Design review of a minibinder against antibiotic biosynthesis monooxygenase

The site on antibiotic biosynthesis monooxygenase posed a problem of mixed chemistry. Formed mostly of loops, with a short helical stretch, it placed aromatic rings and prolines among arginines, a lysine and acidic residues. A binder had to cover the nonpolar surfaces while leaving the charged groups and exposed backbone with either water or a suitable partner.

The target sequence was: MIARMWRGPVRKAQKQAYIEYLKETGLSDYAHTSGNRGVWLLCQDKGAEVEFTTLTLWDSIESIKAFAGEDYERARYYPRDREFLTRFDPKVEHFEVVEVAPR

The starting minibinder, 93 residues long, was: MSRRLRRLRRIQGQDLDNLTKEEADEIFAQAVNVAAGYADSPEGRELIHRLARELNASDDESAVLKRYIPLFIRAAEREDRREARRRGGRRRQ

Here is the predicted structure of the unmutated complex.
């Protein structure tokens, strides 16, 4: 199982508008994509900005490629992201999930 | 010619005059998504951030995009040359 992590900051005043934009650009589609096992949209108050994190879990790299394309380490940006994001990281991080402790 | 250079050349060949905001947004996303393939360089990261900043500050997105697409092309050409040298440096034996 692979975790995929993307981070992007927005100005604090735009927090709610960006949440709505993420819903429009397929946040729920992650949860319904074949091989996706979970989606968390997180945010952290950084003062003037709020840093969003999307943490997604996937069965495999091949499942991620079906979503992100063959060059799966690249971030995928949407047309209106420049209205919100103050930083654009070109790549996203991937992690092998070694263990998930039961609850 | 690499896939990223072909995509950027295609963007450059579009009519970039008098873009609507929506058209400029689409071209921005296309350029940035192509540039992610060479963003391991400081140059690639800088170009992405400058483009976003200048588009947001400008009332003339067409002028900004016309200025930046050639810069993205030059960066892609440099990265293609770096990749070719890395492969050419790996010789048989």
């Amino acid at each position: 199982m692979i975790a995929r992590m993307w981070r992007g900051p927005v100005r604090k005043a735009q927090k709610q508008a960006y949440i709505e934009y993420l819903k429009e650009t397929g946040l729920s589609d992650y949860a319904h994509t074949s091989g996706n096992r979970g989606v968390w949209l997180l945010c952290q108050d950084k003062g003037a900005e709020v840093e969003f994190t999307t943490l997604t879990l996937w069965d495999s790299i091949e499942s991620i490629k079906a979503f992100a394309g063959e060059d799966y380490e690249r971030a995928r940006y949407y047309p209106r992201d420049r209205e919100f994001l103050t930083r654009f990281d070109p790549k996203v991080e991937h992690f092998e999930v070694v263990e998930v402790a039961p609850r | 010619m690499s896939r990223r250079l072909r995509r950027l050349r295609r963007i450059q060949g579009q009519d970039l005059d008098n873009l609507t905001k929506e058209e400029a947004d689409e071209i921005f996303a296309q350029a940035v998504n192509v540039a992610a393939g060479y963003a391991d360089s400081p140059e690639g990261r800088e170009l992405i951030h400058r483009l976003a900043r200048e588009l947001n500050a400008s009332d003339d997105e067409s002028a900004v995009l016309k200025r930046y697409i050639p810069l993205f092309i030059r960066a892609a050409e440099r990265e293609d040359r770096r990749e070719a040298r890395r492969r050419g440096g790996r010789r048989r034996q």

Every structure and every effect on binding described here came from computation, and none was measured. Each round mutated the parent, meaning the best binder design up to that point, and was judged against it.

In the starting model, binder helix 2 ran along target R74, Y77 and P79, while helix 3 covered target R87, F88 and P90. Both helices met target R82, as did binder E61 from helix 4.

In round 1, A52L/L55Q was predicted to be strongly unfavorable for binding. In the parent's helix 3, A52 rested against target F88 and L55 against target R82. The variant could not be placed reliably on the target. Leucine may have crowded the aromatic ring, or glutamine may have covered the arginine's hydrocarbon stem poorly, but the pair did not separate these possibilities.

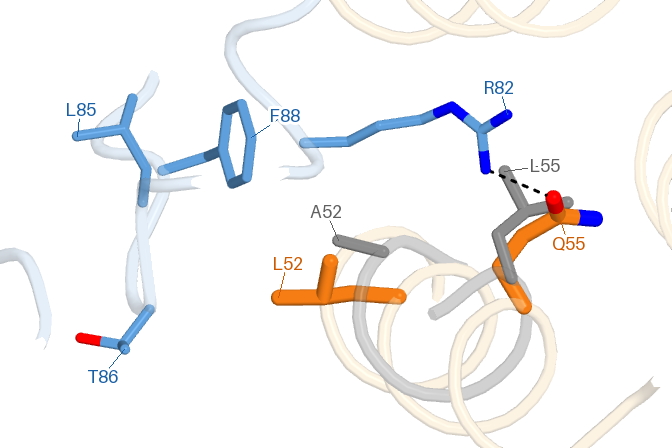
A52L/L55Q is shown near target R82, L85, T86 and F88, with old side chains gray, new ones orange and target residues blue. Only one of the repeated predictions is pictured each time, with dashes for its possible hydrogen bonds; some don't hold up in repeat predictions, and the text doesn't count them.

Modeling in round 2 suggested that, upon N33W/G37W, the binder lost affinity. Binder N33, in helix 2, had hydrogen-bonded to target R74 through its backbone and to the backbone of target Y77 through its side chain, while binder G37 only grazed target D71 and R74. No dependable binding mode emerged, perhaps because two indoles were too bulky so near the loop.

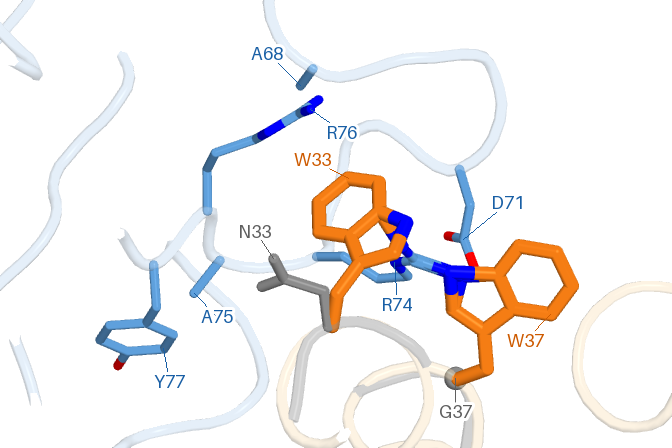
N33W/G37W is shown with target D71, R74, R76 and Y77.

In round 3, N33L within the binding region was computed to disfavor binding. The complex was too uncertain to supply new contacts. Leucine is close to asparagine in size but has no amide, so this single mutation suggested that the side-chain hydrogen bond to the backbone of target Y77 mattered.

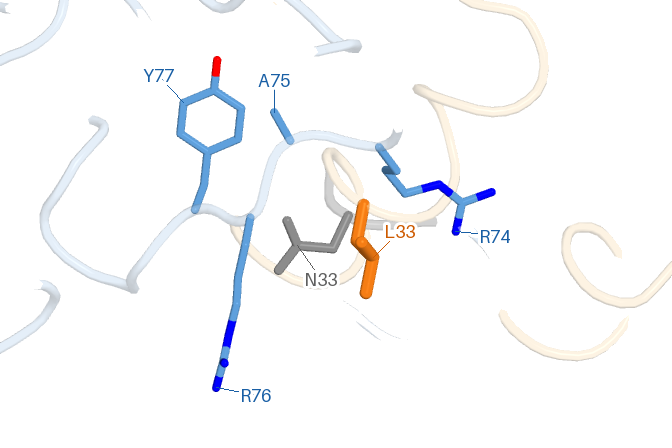
N33L is shown with target R74, A75, R76 and Y77.

Round 4 evaluated E26Y for its effect on binding, and the prediction was strongly unfavorable. Binder E26, in helix 2, had leaned on target P79, and the variant had no well-defined placement. Tyrosine often stacks well on proline, so the old contact did not explain so large a loss.

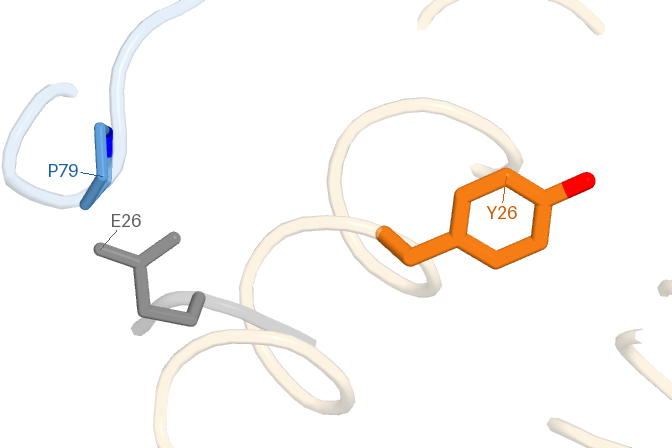
E26Y is shown by target P79, with the variant overlaid on the parent's pose.

For N33S/A36R, in round 5, the predicted effect on binding was strongly unfavorable. Binder A36 had fitted against target R74 and P90, one helical turn from N33. With no trustworthy complex, the causes could only be inferred: serine may have fallen short of the target Y77 backbone, and arginine would have brought bulk and positive charge next to target R74.

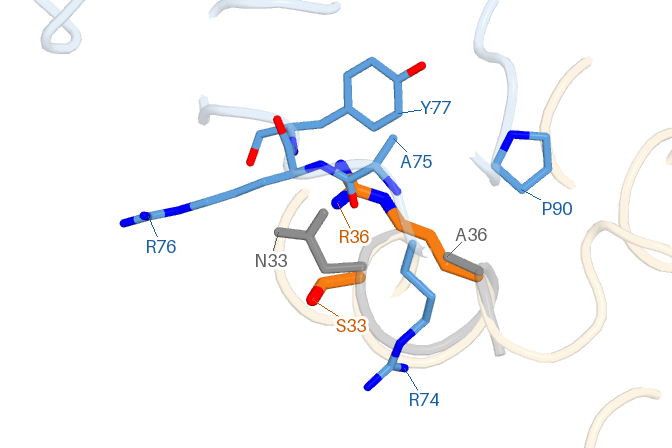
N33S/A36R is superimposed on the parent's pose beside target R74, Y77 and P90.

In round 6, modeling suggested that F28L/N56S cost the binder much of its affinity. In the parent, F28 of helix 2 lay against target R82 and F88, and N56 of helix 3 hydrogen-bonded to both the backbone and side chain of that arginine. The variant's position was unresolved. Both replacements were smaller, and either could have loosened the hold on target R82.

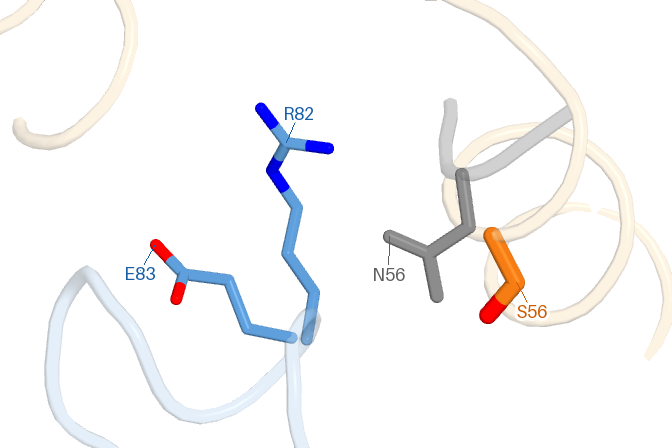
N56S is shown near target R82 and E83, with the variant overlaid on the parent's pose.

N33Q/H49N, in round 7, was predicted to disfavor binding heavily. Binder H49, in helix 3, had touched target R87 and F88 and hydrogen-bonded to the latter's backbone. No reliable complex was obtained. Both mutations preserved polarity but altered reach, which may have misaligned the bonds to the target backbone. The starting design remained the parent.

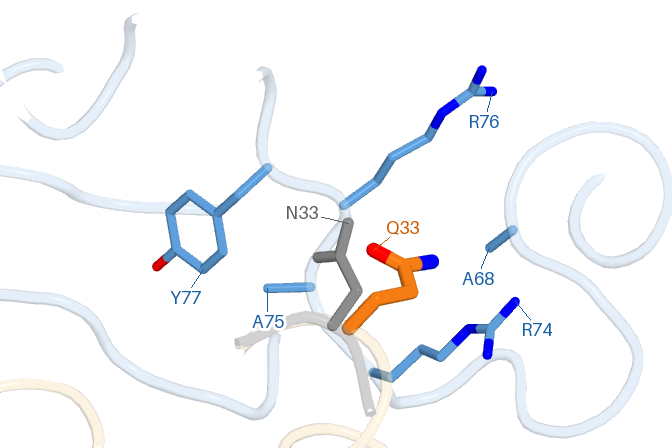
N33Q is shown with target A68, R74, R76 and Y77.

Round 8 assessed R4Y/R45F, and the computed call was strongly favorable. In binder helix 1, R4 had lacked a stable partner, whereas Y4 hydrogen-bonded to target D71. In helix 3, F45 kept the old contact with target P90 and added target R87. The backbones of binder A36 and G37 gained hydrogen bonds to target K91, although A36 drew away from target R74.

Removing two positive charges from a binder facing an arginine-rich surface plausibly helped, as did setting an aromatic ring against a proline. Neither mutation could be credited alone, and both passed into the new parent.

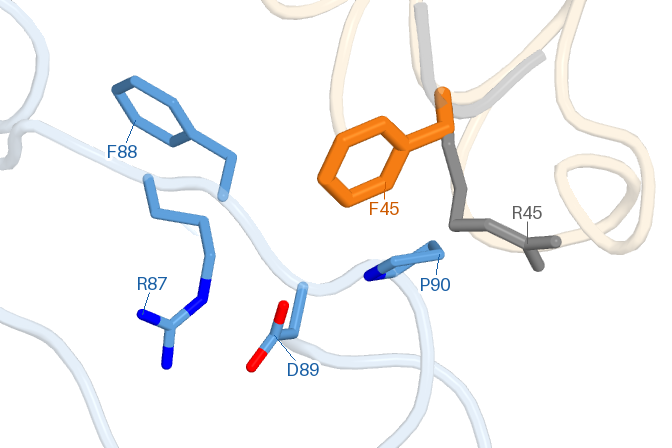
R45F is shown with target R87, F88, D89 and P90.

In round 9, A36Q was unfavorable for predicted binding. Binder A36 had touched target P90 and bonded through its backbone to target K91. Glutamine kept the proline contact, reached target Y77 and made its backbone bond to target R74 instead. Binder D40 gained salt bridges to target R74 and K91, but binder N33 lost its bond to target R74 and binder A29 left target Y78. The longer side chain seemed to have disturbed the seating of helix 2.

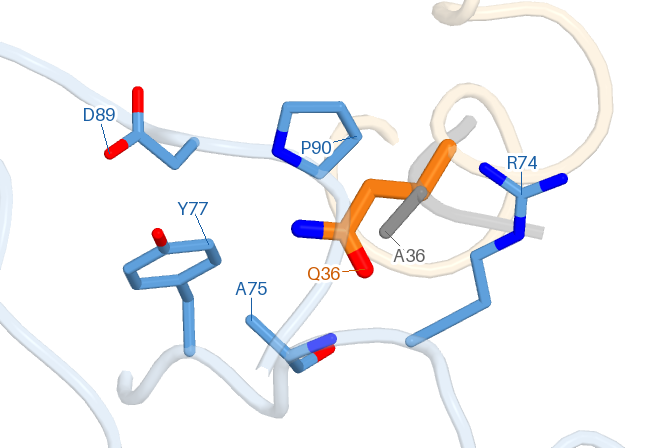
A36Q is shown with target R74, Y77 and P90.

Upon N33D/A36I, in round 10, the binder lost modeled affinity. Binder D33 formed salt bridges with target R74 and R76 but gave up asparagine's bond to the target Y77 backbone. Binder I36 touched target R74, Y77 and P90, while the backbone bonds to target K91 and the bond from binder Y4 to target D71 disappeared. Complementary charge apparently did not make up for the altered fit.

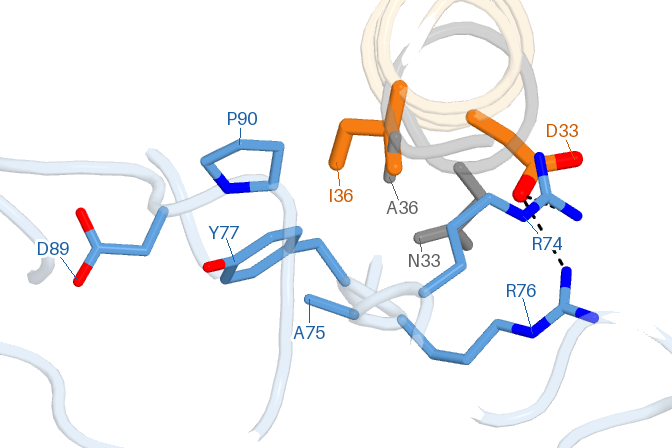
N33D/A36I is shown with target R74, R76, Y77 and P90.

In round 11, N33Y/L55W was expected to disfavor binding greatly. The parent's N33 nestled against target R76 and Y77, and its L55 met target R82 through both side-chain contact and a backbone hydrogen bond. The variant found no convincing position. A large ring at either site may have held the helices away from the target.

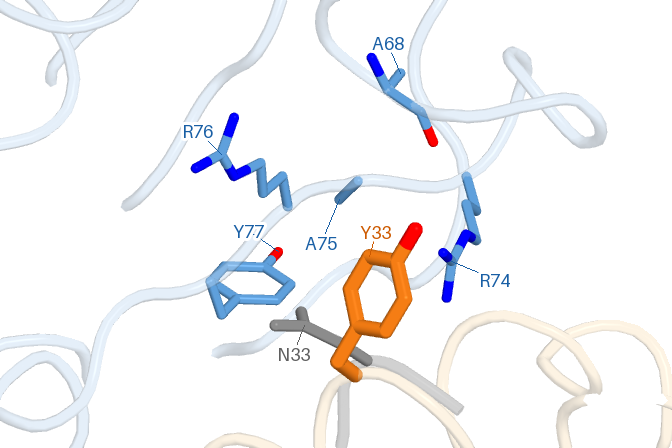
N33Y is superimposed on the parent's pose near target R74, R76 and Y77.

Round 12 examined F28Y/A29E/A52G/N56M, and the prediction was strongly unfavorable. Binder A29 had sat against target Y78 and P79, while binder F28, A52 and N56 together engaged target R82 and F88. New contacts could not be assigned with confidence. Possible causes included a buried hydroxyl or carboxylate, a helix loosened by glycine, and the loss of asparagine's hydrogen bonds.

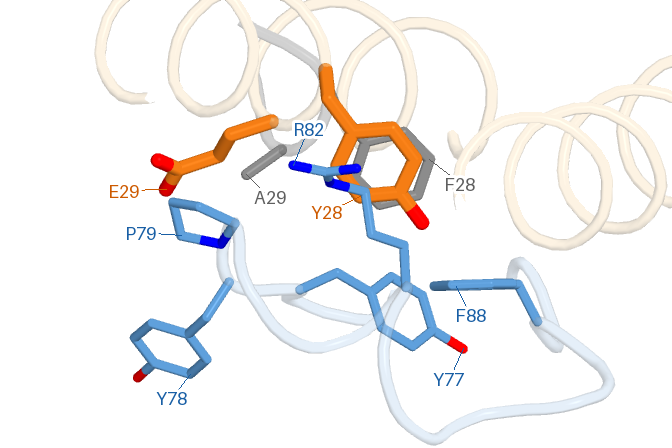
F28Y/A29E is shown with target Y77, Y78, P79, R82 and F88.

For N33Q/F45Y, in round 13, the computed effect was strongly unfavorable. Binder Q33 retained the backbone bond to target R74 but no longer engaged target R76 or Y77, and binder Y45 kept target P90 while losing R87. The backbone bonds to target K91 also vanished. One extra methylene may have put the amide out of register, though the new hydroxyl could have shared the blame.

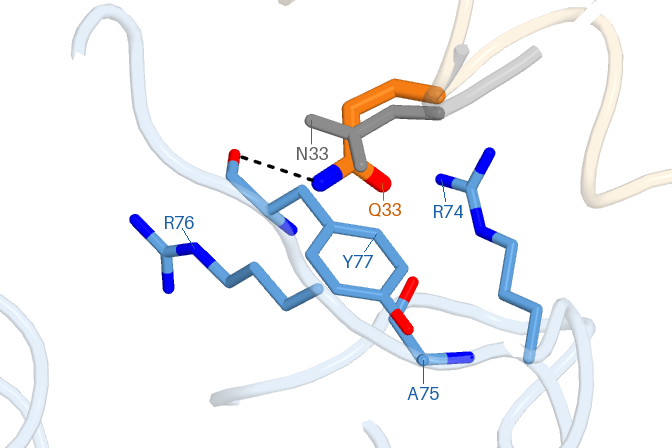
N33Q is shown with target R74, A75, R76 and Y77.

Modeling in round 14 indicated a large loss of affinity upon E26V/V32A/F45W/N56E. Binder V26 and A32 still touched target P79 and Y77, respectively, and binder W45 lay across target F88, D89 and P90, leaving R87. Binder E56 abandoned target R82 for a salt bridge with target R11. Losing the hydrogen bonds to target R82 was a plausible cost, but the four mutations could not be disentangled.

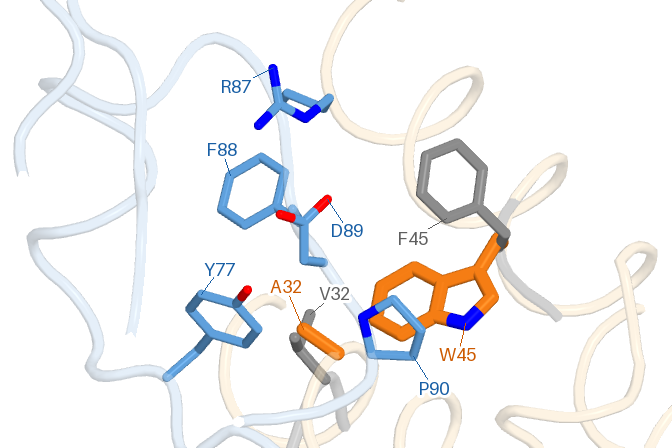
V32A/F45W is shown with target Y77, R87, F88, D89 and P90.

In round 15, D25S within helix 2 was predicted to favor binding. Binder D25 had formed a salt bridge with target R82 but also sat near the negative charge of target E83. Serine hydrogen-bonded to the arginine and stayed against target P79, probably relieving repulsion while keeping a polar link. Binder K21 lost its salt bridge with target E83 but also moved clear of the positive target R80 and R82, and binder D40 paired with target K91. D25S was carried forward.

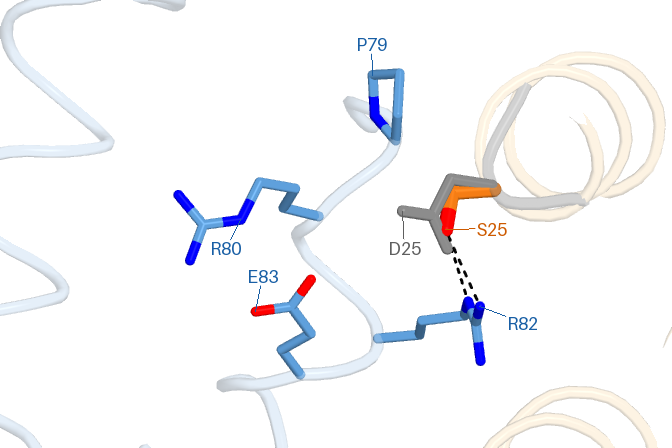
D25S is shown with target P79, R80, R82 and E83.

Round 16 evaluated L55G, and the computed verdict was strongly unfavorable. Binder L55 had lain along target R82, and without it no credible complex emerged. Glycine removes the nonpolar side chain and tends to destabilize helices, so lost coverage of the arginine, a weaker helix 3, or both may have been responsible.

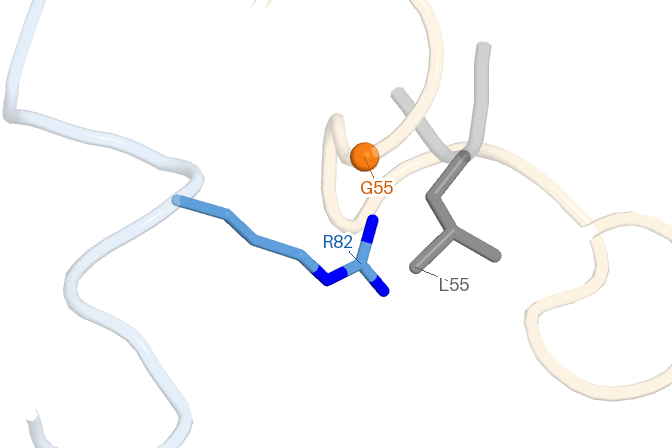
L55G is shown by target R82, with the variant overlaid on the parent's pose.

S25W/N33Y/V34W/I48V, in round 17, was strongly unfavorable for predicted binding. The parent's S25 and N33 had hydrogen-bonded to the target, its V34 had only brushed target R74, and its I48 had rested on target F88. The variant's binding mode was uncertain. Three large aromatics may have overloaded helix 2, while valine offered the target's ring less surface.

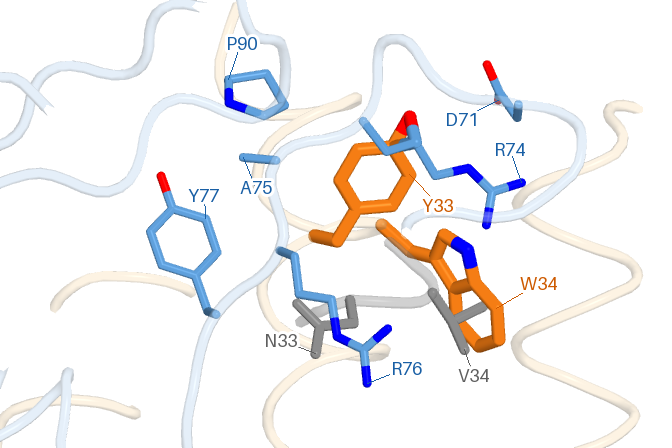
N33Y/V34W is shown with target D71, R74, Y77 and P90.

In round 18, modeling suggested that the binder gained affinity upon V34I/S41N/H49Q/A52P. Binder I34 still only skimmed target R74, and loop residue 41 remained without a steady partner. Binder Q49 preserved histidine's contact with target F88 and the bond to its backbone, though not the contact with target R87. Binder P52 sat against the same ring, as alanine had.

Elsewhere, binder F28 reached target P79, binder R53 bonded to the backbone of target T86, and binder E61 paired with target R82. Binder D40 lost its salt bridge to target K91, binder F45 left target R87, and binder N56 lay less closely against target R82 while keeping its hydrogen bonds. Proline may have reshaped helix 3, but no mutation was isolated, and all four were kept.

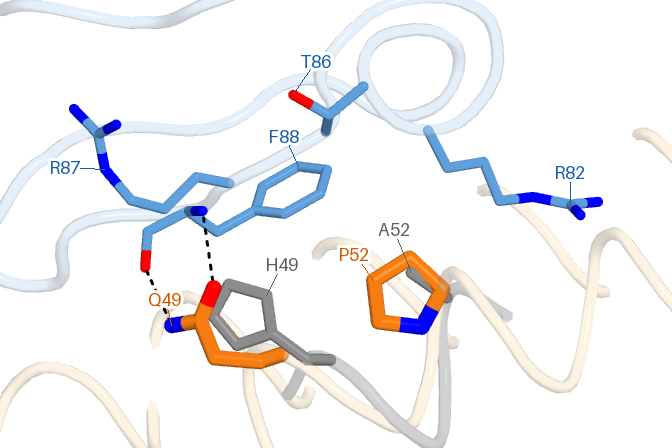
H49Q/A52P is shown with target R82, T86, R87 and F88.

The best design overall carried R4Y/D25S/V34I/S41N/R45F/H49Q/A52P. Its interface was modeled with confidence, and its predicted binding was far better than that of the start.

Its sequence was: MSRYLRRLRRIQGQDLDNLTKEEASEIFAQAVNIAAGYADNPEGFELIQRLPRELNASDDESAVLKRYIPLFIRAAEREDRREARRRGGRRRQ

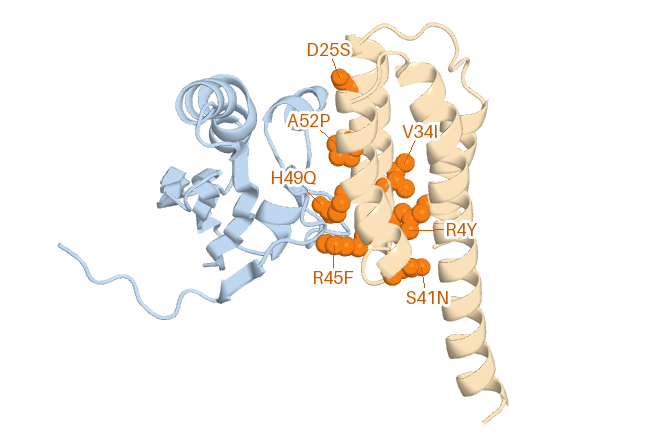
The whole final complex is shown with the target pale blue, the binder pale orange and side chains that differ from the start as orange spheres.

Taken together, the predictions favored compact side chains where binder helix 2 approached the target. Asparagine at binder position 33 bonded to the target Y77 backbone, and every variant replacing it fared worse, although only leucine was tried alone. Alanine was preferred at 36, glutamate over tyrosine at 26, and serine over aspartate at 25, beside target E83.

Around target R82, the favored binder supplied nonpolar cover from F28 and L55, hydrogen bonds from S25 and N56, and a countercharge from E61. It surrounded target F88 with F28, I48 and a compact alanine or proline at 52, while histidine or glutamine at 49 bonded to that residue's backbone. Binder Y4 and F45, facing target D71 and P90, were favored as a pair. The predictions argued against adding bulk at binder positions 33 and 36, removing the leucine at 55, and trading hydrogen bonds to the target's backbone for new salt bridges.